Substitutions in an antibody Fv modelled against Rhizobium ClpS

The starting design is an antibody Fv that sits across helices and neighbouring loops of its target, the ATP-dependent Clp protease adapter protein ClpS from Rhizobium. All structures and binding effects here are computed, not measured.

Target sequence: MGSKDGALKPKTATKPRLKRPRLYKVILVNDDYTPREFVILVLRAVFRMSEETGYRVMMTAHKLGTCVVVVCARDIAETKASEATDLAKDAGFPLMFTTEPEE

Starting design: VH: QVQLQQSGAELVKPGASVKLSCKASGYVDRHSRWQWVKQRPGQGLEWIGEIRPYIGYINYNQKFKGKATLTVDTSSSTAYMQLSSLTSEDSAVYYCANFSSSSAYWGQGTTLTVSS VL: DVVMTQTPLSLPVSLGDQASISCRSSQSLSFSNGNANLHWYLQKPGQSPKLLIYKISNRASGVPDRFSGSGSGTDFTLKISRVEAEDLGVYFCSQIFLGLVTFGGGTKLEIK

Binder residues are marked HC (heavy chain) or LC (light chain) and numbered sequentially along each chain, not by an antibody scheme.

The heavy chain faces the helices. In CDR-H2, HC Tyr54, Ile55 and Tyr57 cover a hydrophobic patch formed by target Phe38, Leu41 and Ala45. In CDR-H1, HC Arg30 and His31 make polar contacts with target Glu83, while HC Arg33 reaches target Asp90. The light chain follows the target backbone from Lys89 to Gly92 through hydrogen bonds, and LC Phe31 and Leu98 rest among the target loop residues Tyr33, Phe93 and Pro94. Each mutant is compared with the working design, meaning the best one so far.

Predicted affinity for LC L98M is severely compromised. The original leucine, in CDR-L3, lies against target Tyr33 and Phe93 while its backbone hydrogen-bonds to that of target Gly92. Methionine is also hydrophobic, but it is unbranched and more flexible, and may fit these rings less well. The mutant cannot be placed reliably on the target, so this is only an inference.

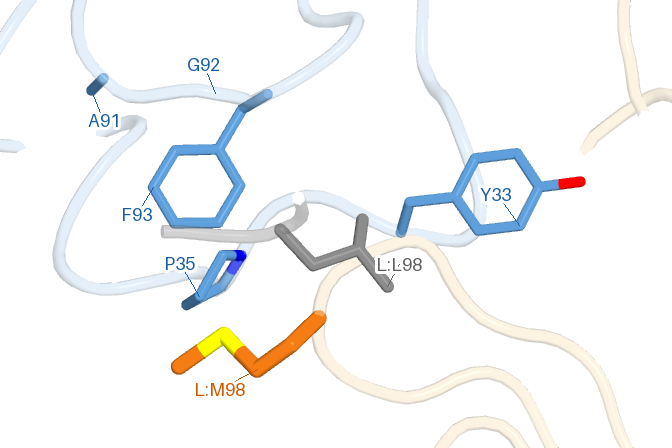
LC L98M, with the old side chain in gray, the new one in orange, and target Tyr33, Pro35, Ala91, Gly92 and Phe93 in blue. Dashes in these pictures mark polar contacts in a single prediction; the text goes by what most predictions agree on, which may be fewer bonds.

Taken alone, the HC Y57H mutant is expected to bind far less tightly than the working design. Tyrosine here contacts target Phe38 and Leu41, whereas histidine yields no dependable binding arrangement. Its smaller, more polar ring is plausibly a poor cover for those nonpolar side chains.

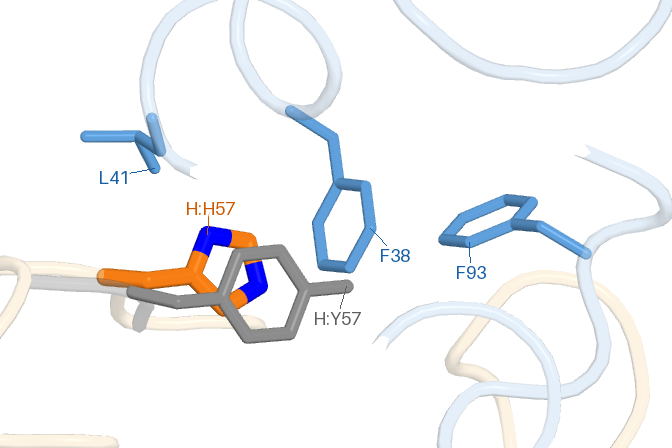
HC Y57H laid onto the earlier pose, beside target Phe38, Leu41 and Phe93.

Our model estimates that HC I55W greatly diminishes binding. Isoleucine nestles against target Phe38 and Ala45, and with tryptophan the position of the binder becomes uncertain. The rigid indole may be too bulky for the space along this helix.

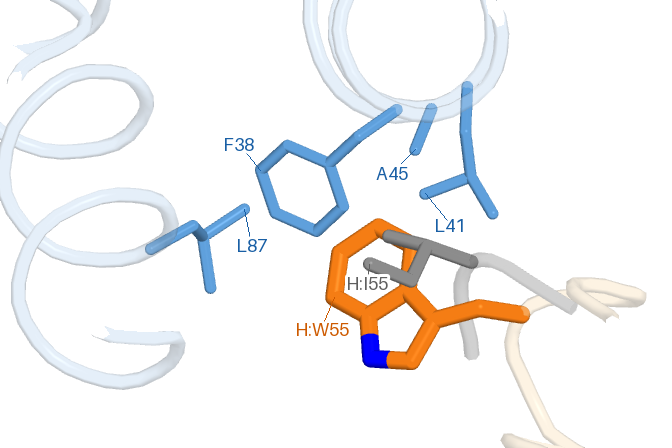
HC I55W among target Phe38, Leu41, Ala45 and Leu87.

With LC I96Y, the predicted affinity falls steeply. Isoleucine makes a nonpolar contact with target Ala91, and the mutant has no trustworthy contacts to compare. A long aromatic side chain could hold CDR-L3 away from the target backbone to which it hydrogen-bonds.

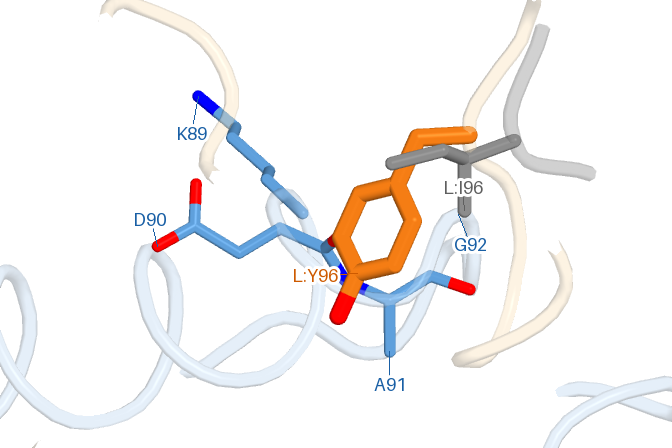
LC I96Y overlaid on the earlier pose, with target Lys89, Asp90, Ala91 and Gly92.

When HC Y57V is introduced into the working design, modelled binding is greatly weakened, and no well-defined complex emerges. Valine is hydrophobic but probably too short to cover target Phe38 and Leu41 as the tyrosine ring does. Hydrophobicity alone does not seem to satisfy this position.

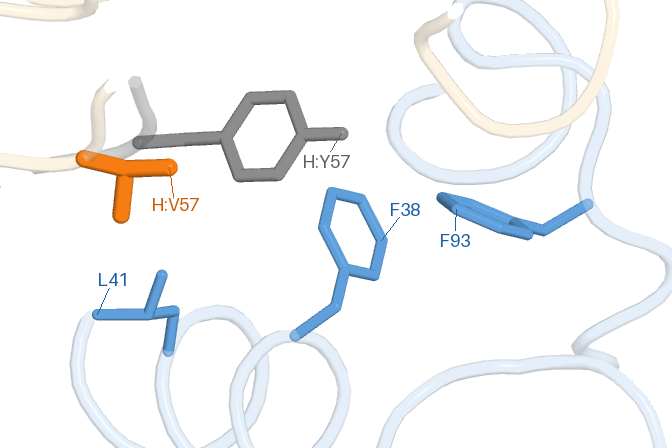
HC Y57V placed on the earlier pose, near target Phe38, Leu41 and Phe93.

For LC G99N, computed affinity is badly compromised. Glycine forms a main-chain hydrogen bond with target Ala91, a close approach that its lack of a side chain may permit. Asparagine could crowd that contact or alter the turn of the loop, though the mutant's structure is too uncertain to say which.

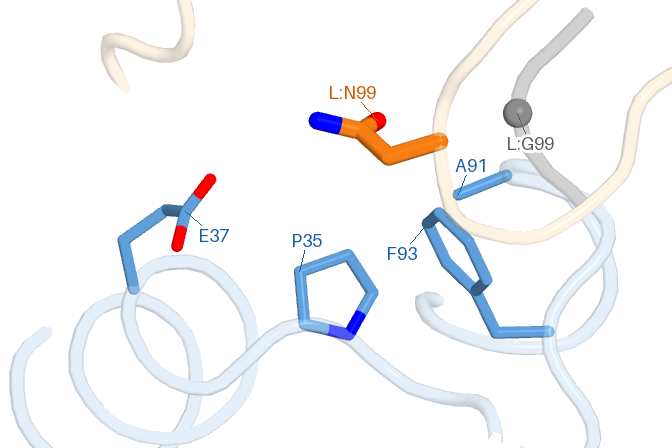
LC G99N with target Pro35, Glu37, Ala91 and Phe93.

On its own, HC Y57G is predicted to bind much less tightly than the working design. The substitution removes the whole side chain that meets target Phe38 and Leu41, and the binder no longer has a clear placement. Lost packing is the simplest reading, perhaps compounded by a more flexible CDR-H2.

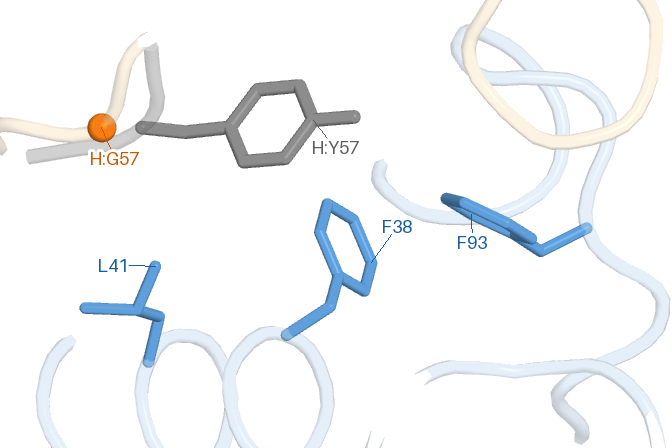
HC Y57G laid onto the earlier pose, facing target Phe38, Leu41 and Phe93.

The model estimates that HC G56W sharply diminishes binding. This glycine only grazes target Leu41, so there is little direct contact to lose, yet tryptophan leaves the complex ill-defined. The loop may need glycine's backbone freedom to position HC Ile55 and Tyr57, or it may lack room for an indole.

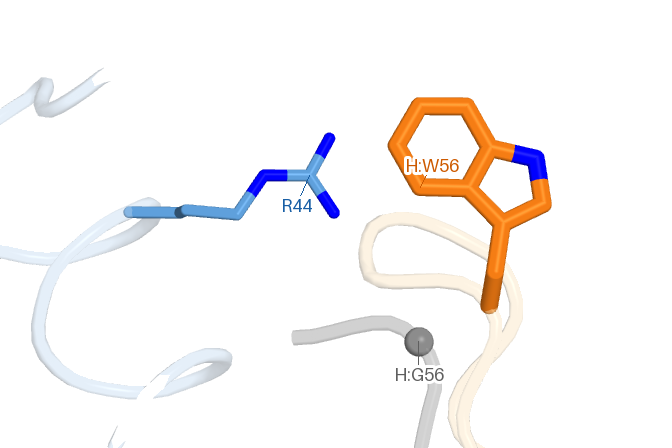
HC G56W overlaid on the earlier pose, with target Arg44.

With HC Y57R, the expected affinity drops a long way. No reliable arrangement replaces the tyrosine's contacts with target Phe38 and Leu41. Arginine has ample length, but it would bring a charge to a nonpolar patch, and nearby target Glu37 apparently does not compensate.

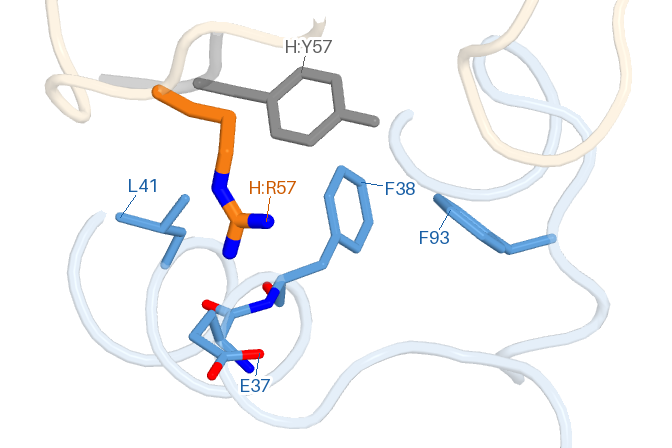
HC Y57R placed on the earlier pose, beside target Glu37, Phe38, Leu41 and Phe93.

When HC I55F is introduced, predicted binding is strongly weakened. As with tryptophan, the isoleucine's fit against target Phe38 and Ala45 gives way to an uncertain complex. Together, these aromatic substitutions suggest that the site prefers a compact aliphatic side chain.

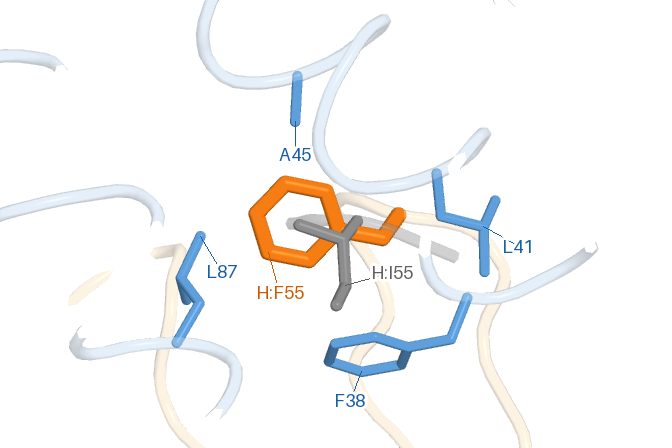
HC I55F laid onto the earlier pose, among target Phe38, Leu41, Ala45 and Leu87.

Predicted affinity for LC N35E is improved. The asparagine, in CDR-L1, has no persistent contact with the target, whereas glutamate forms a salt bridge with target Lys89. Elsewhere, LC Lys55 gains a salt bridge with target Asp90, and HC Arg33 trades its hydrogen bond to that residue's backbone for a salt bridge with its side chain. Better charge pairing around this helix end probably explains the gain. This mutant becomes the working design.

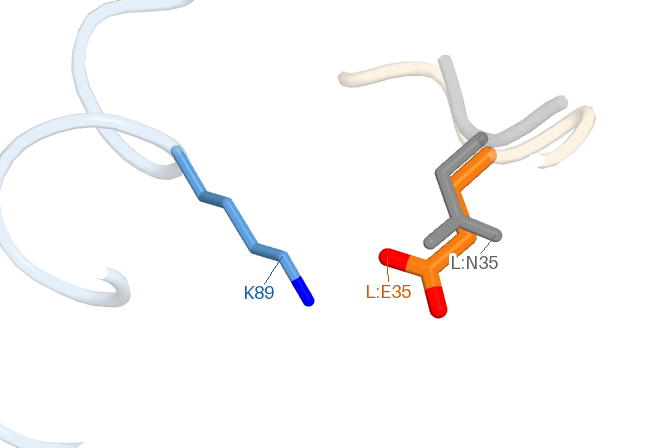
LC N35E beside target Lys89.

The HC Y57K mutant is expected to bind far less tightly than this new working design. Lysine replaces the ring lying against target Phe38 and Leu41 with a thin, flexible, charged chain, and its contacts cannot be assigned with confidence. Like arginine, it suggests that length cannot stand in for a broad nonpolar face.

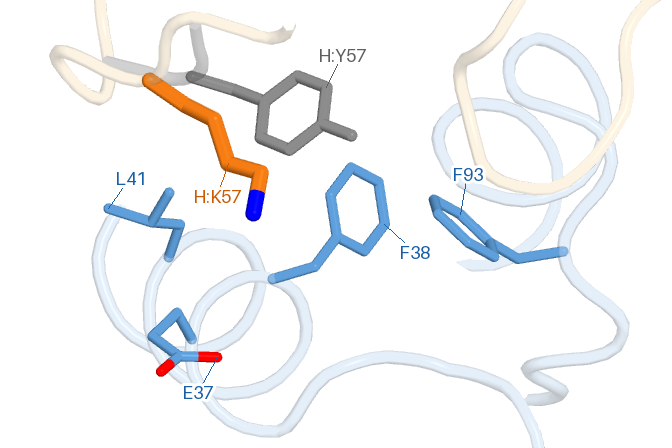
HC Y57K overlaid on the earlier pose, with target Glu37, Phe38, Leu41 and Phe93.

Our model estimates that HC Y57W boosts binding. Tryptophan keeps the tyrosine's contacts with target Phe38 and Leu41 and extends to target Glu37 and Phe93, spanning the helix and the adjacent loop. A preference for a large, flat, mostly nonpolar surface would explain both this gain and the losses with smaller or charged residues. The working design now carries HC Y57W along with LC N35E.

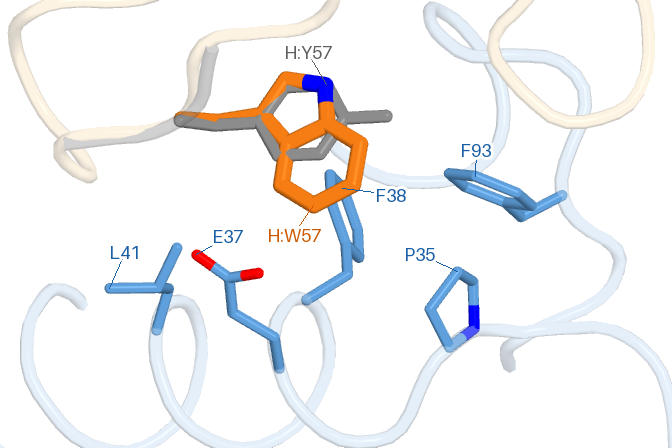
HC Y57W with target Pro35, Glu37, Phe38, Leu41 and Phe93.

With LC L98N, the computed affinity falls. Asparagine preserves the backbone hydrogen bond to target Gly92 but gives up the leucine's packing against target Tyr33 and Phe93. LC Phe31 also leaves target Tyr33 and Pro94 for Gly92. The backbone bond alone therefore seems insufficient, and the earlier methionine result suggests that leucine's shape matters as well as its hydrophobicity.

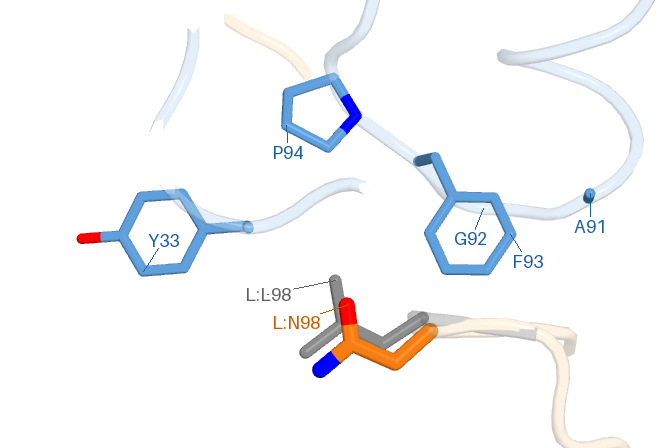
LC L98N among target Tyr33, Ala91, Gly92, Phe93 and Pro94.

When HC F99S is introduced into the working design, modelled binding is improved. Neither residue at this CDR-H3 position makes a lasting contact with the target, so direct contacts do not explain the result. HC Ile55 does gain contact with target Val42 and lose it with target Leu87, which may reflect a small change in how the heavy chain settles. The substitution is carried forward.

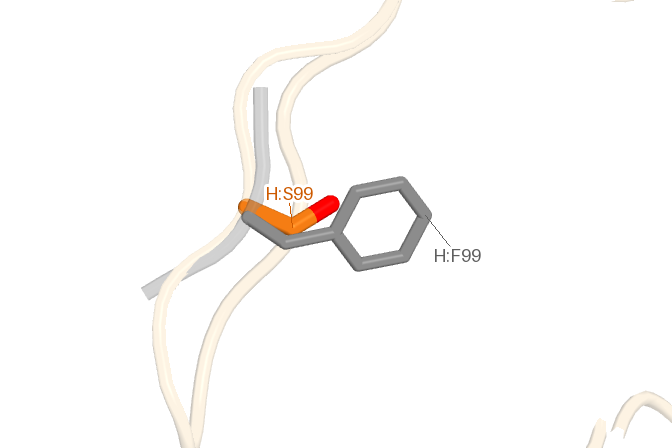
HC F99S, with no target residue close enough to be drawn.

For LC N33E, predicted affinity is essentially unaltered. The asparagine in CDR-L1 only brushes target Lys89, and glutamate finds no stable partner. Compared with LC N35E, this suggests that an added charge helps only when it is positioned to pair. The working design keeps its asparagine.

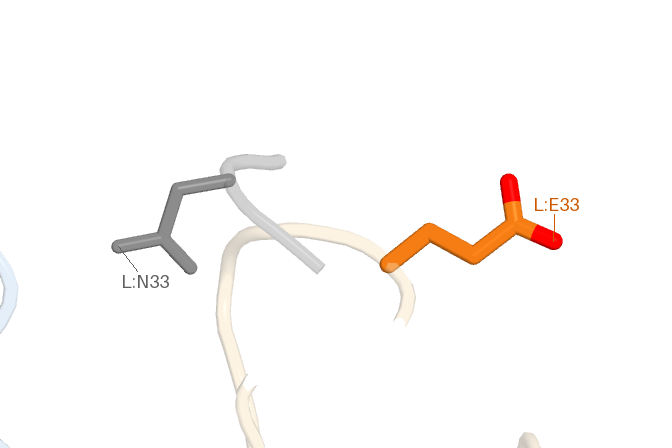
LC N33E, with the old binder laid onto the new pose and no target residue near enough to be drawn.

Taken alone, the HC W57I mutant is predicted to bind far less tightly than the working design. Isoleucine retains contact with target Leu41 but loses target Glu37, Phe38 and Phe93. HC Ile55 also comes away from target Leu41, Val42 and Ala45, and a new contact between LC Phe31 and target Gly92 does not make up for it. The large ring appears to help seat its neighbour as well as itself, and tryptophan stays.

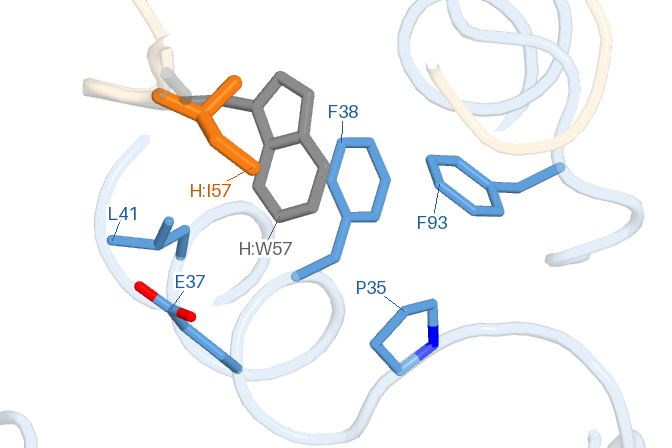
HC W57I with target Pro35, Glu37, Phe38, Leu41 and Phe93.

The model estimates that HC R30G does not appreciably change binding. Arginine forms a salt bridge with target Glu83, and glycine loses it without making a new contact. The bridge may contribute little once the cost of removing water and ordering a long side chain is paid. The substitution is not adopted.

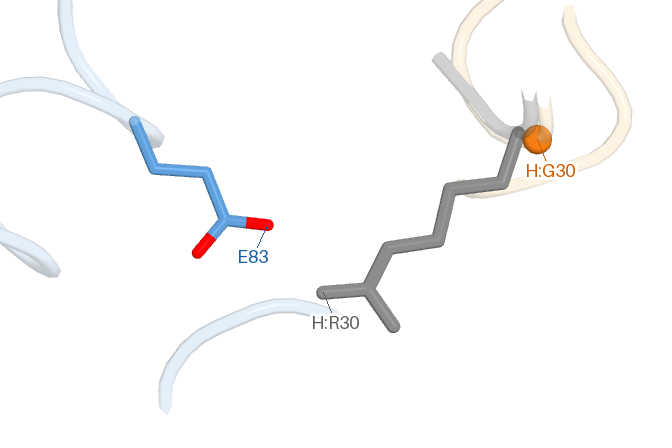
HC R30G beside target Glu83.

The best design overall carries HC Y57W/F99S and LC N35E. It is predicted to bind far better than the starting design, and its interface is modelled with confidence.

Final design: VH: QVQLQQSGAELVKPGASVKLSCKASGYVDRHSRWQWVKQRPGQGLEWIGEIRPYIGWINYNQKFKGKATLTVDTSSSTAYMQLSSLTSEDSAVYYCANSSSSSAYWGQGTTLTVSS VL: DVVMTQTPLSLPVSLGDQASISCRSSQSLSFSNGEANLHWYLQKPGQSPKLLIYKISNRASGVPDRFSGSGSGTDFTLKISRVEAEDLGVYFCSQIFLGLVTFGGGTKLEIK

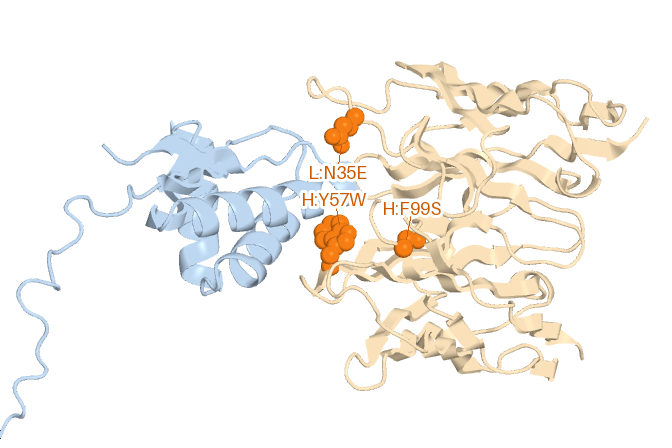
The whole final complex, with the target in pale blue, the binder in pale orange and side chains that differ from the start as orange spheres.

The predictions favor a binder that closely fits the hydrophobic surface around target Phe38, Leu41 and Phe93. That means a large aromatic residue at HC 57, with tryptophan the best of those tried, and a compact isoleucine at HC 55 against target Phe38, Leu41, Val42 and Ala45. In CDR-L3, they favor LC Ile96 against target Ala91, LC Leu98 against target Tyr33 and Phe93, and LC Gly99, with backbone hydrogen bonds to target Ala91 and Gly92.

Around this core, the predictions favor well-placed complementary charges: LC Lys55 opposite target Asp90, and glutamate at LC 35, although its salt bridge to target Lys89 is not among the main contacts of the final model. HC His31 and Tyr54 hydrogen-bond to target Glu83, but their contributions are untested, while HC Arg30 appears dispensable. Serine is preferred to phenylalanine at HC 99, presumably for an indirect reason.

The changes to avoid, by these predictions, are small, aliphatic or charged residues at HC 57, aromatic bulk at HC 55, HC 56 or LC 96, methionine or asparagine at LC 98, and asparagine in place of LC Gly99.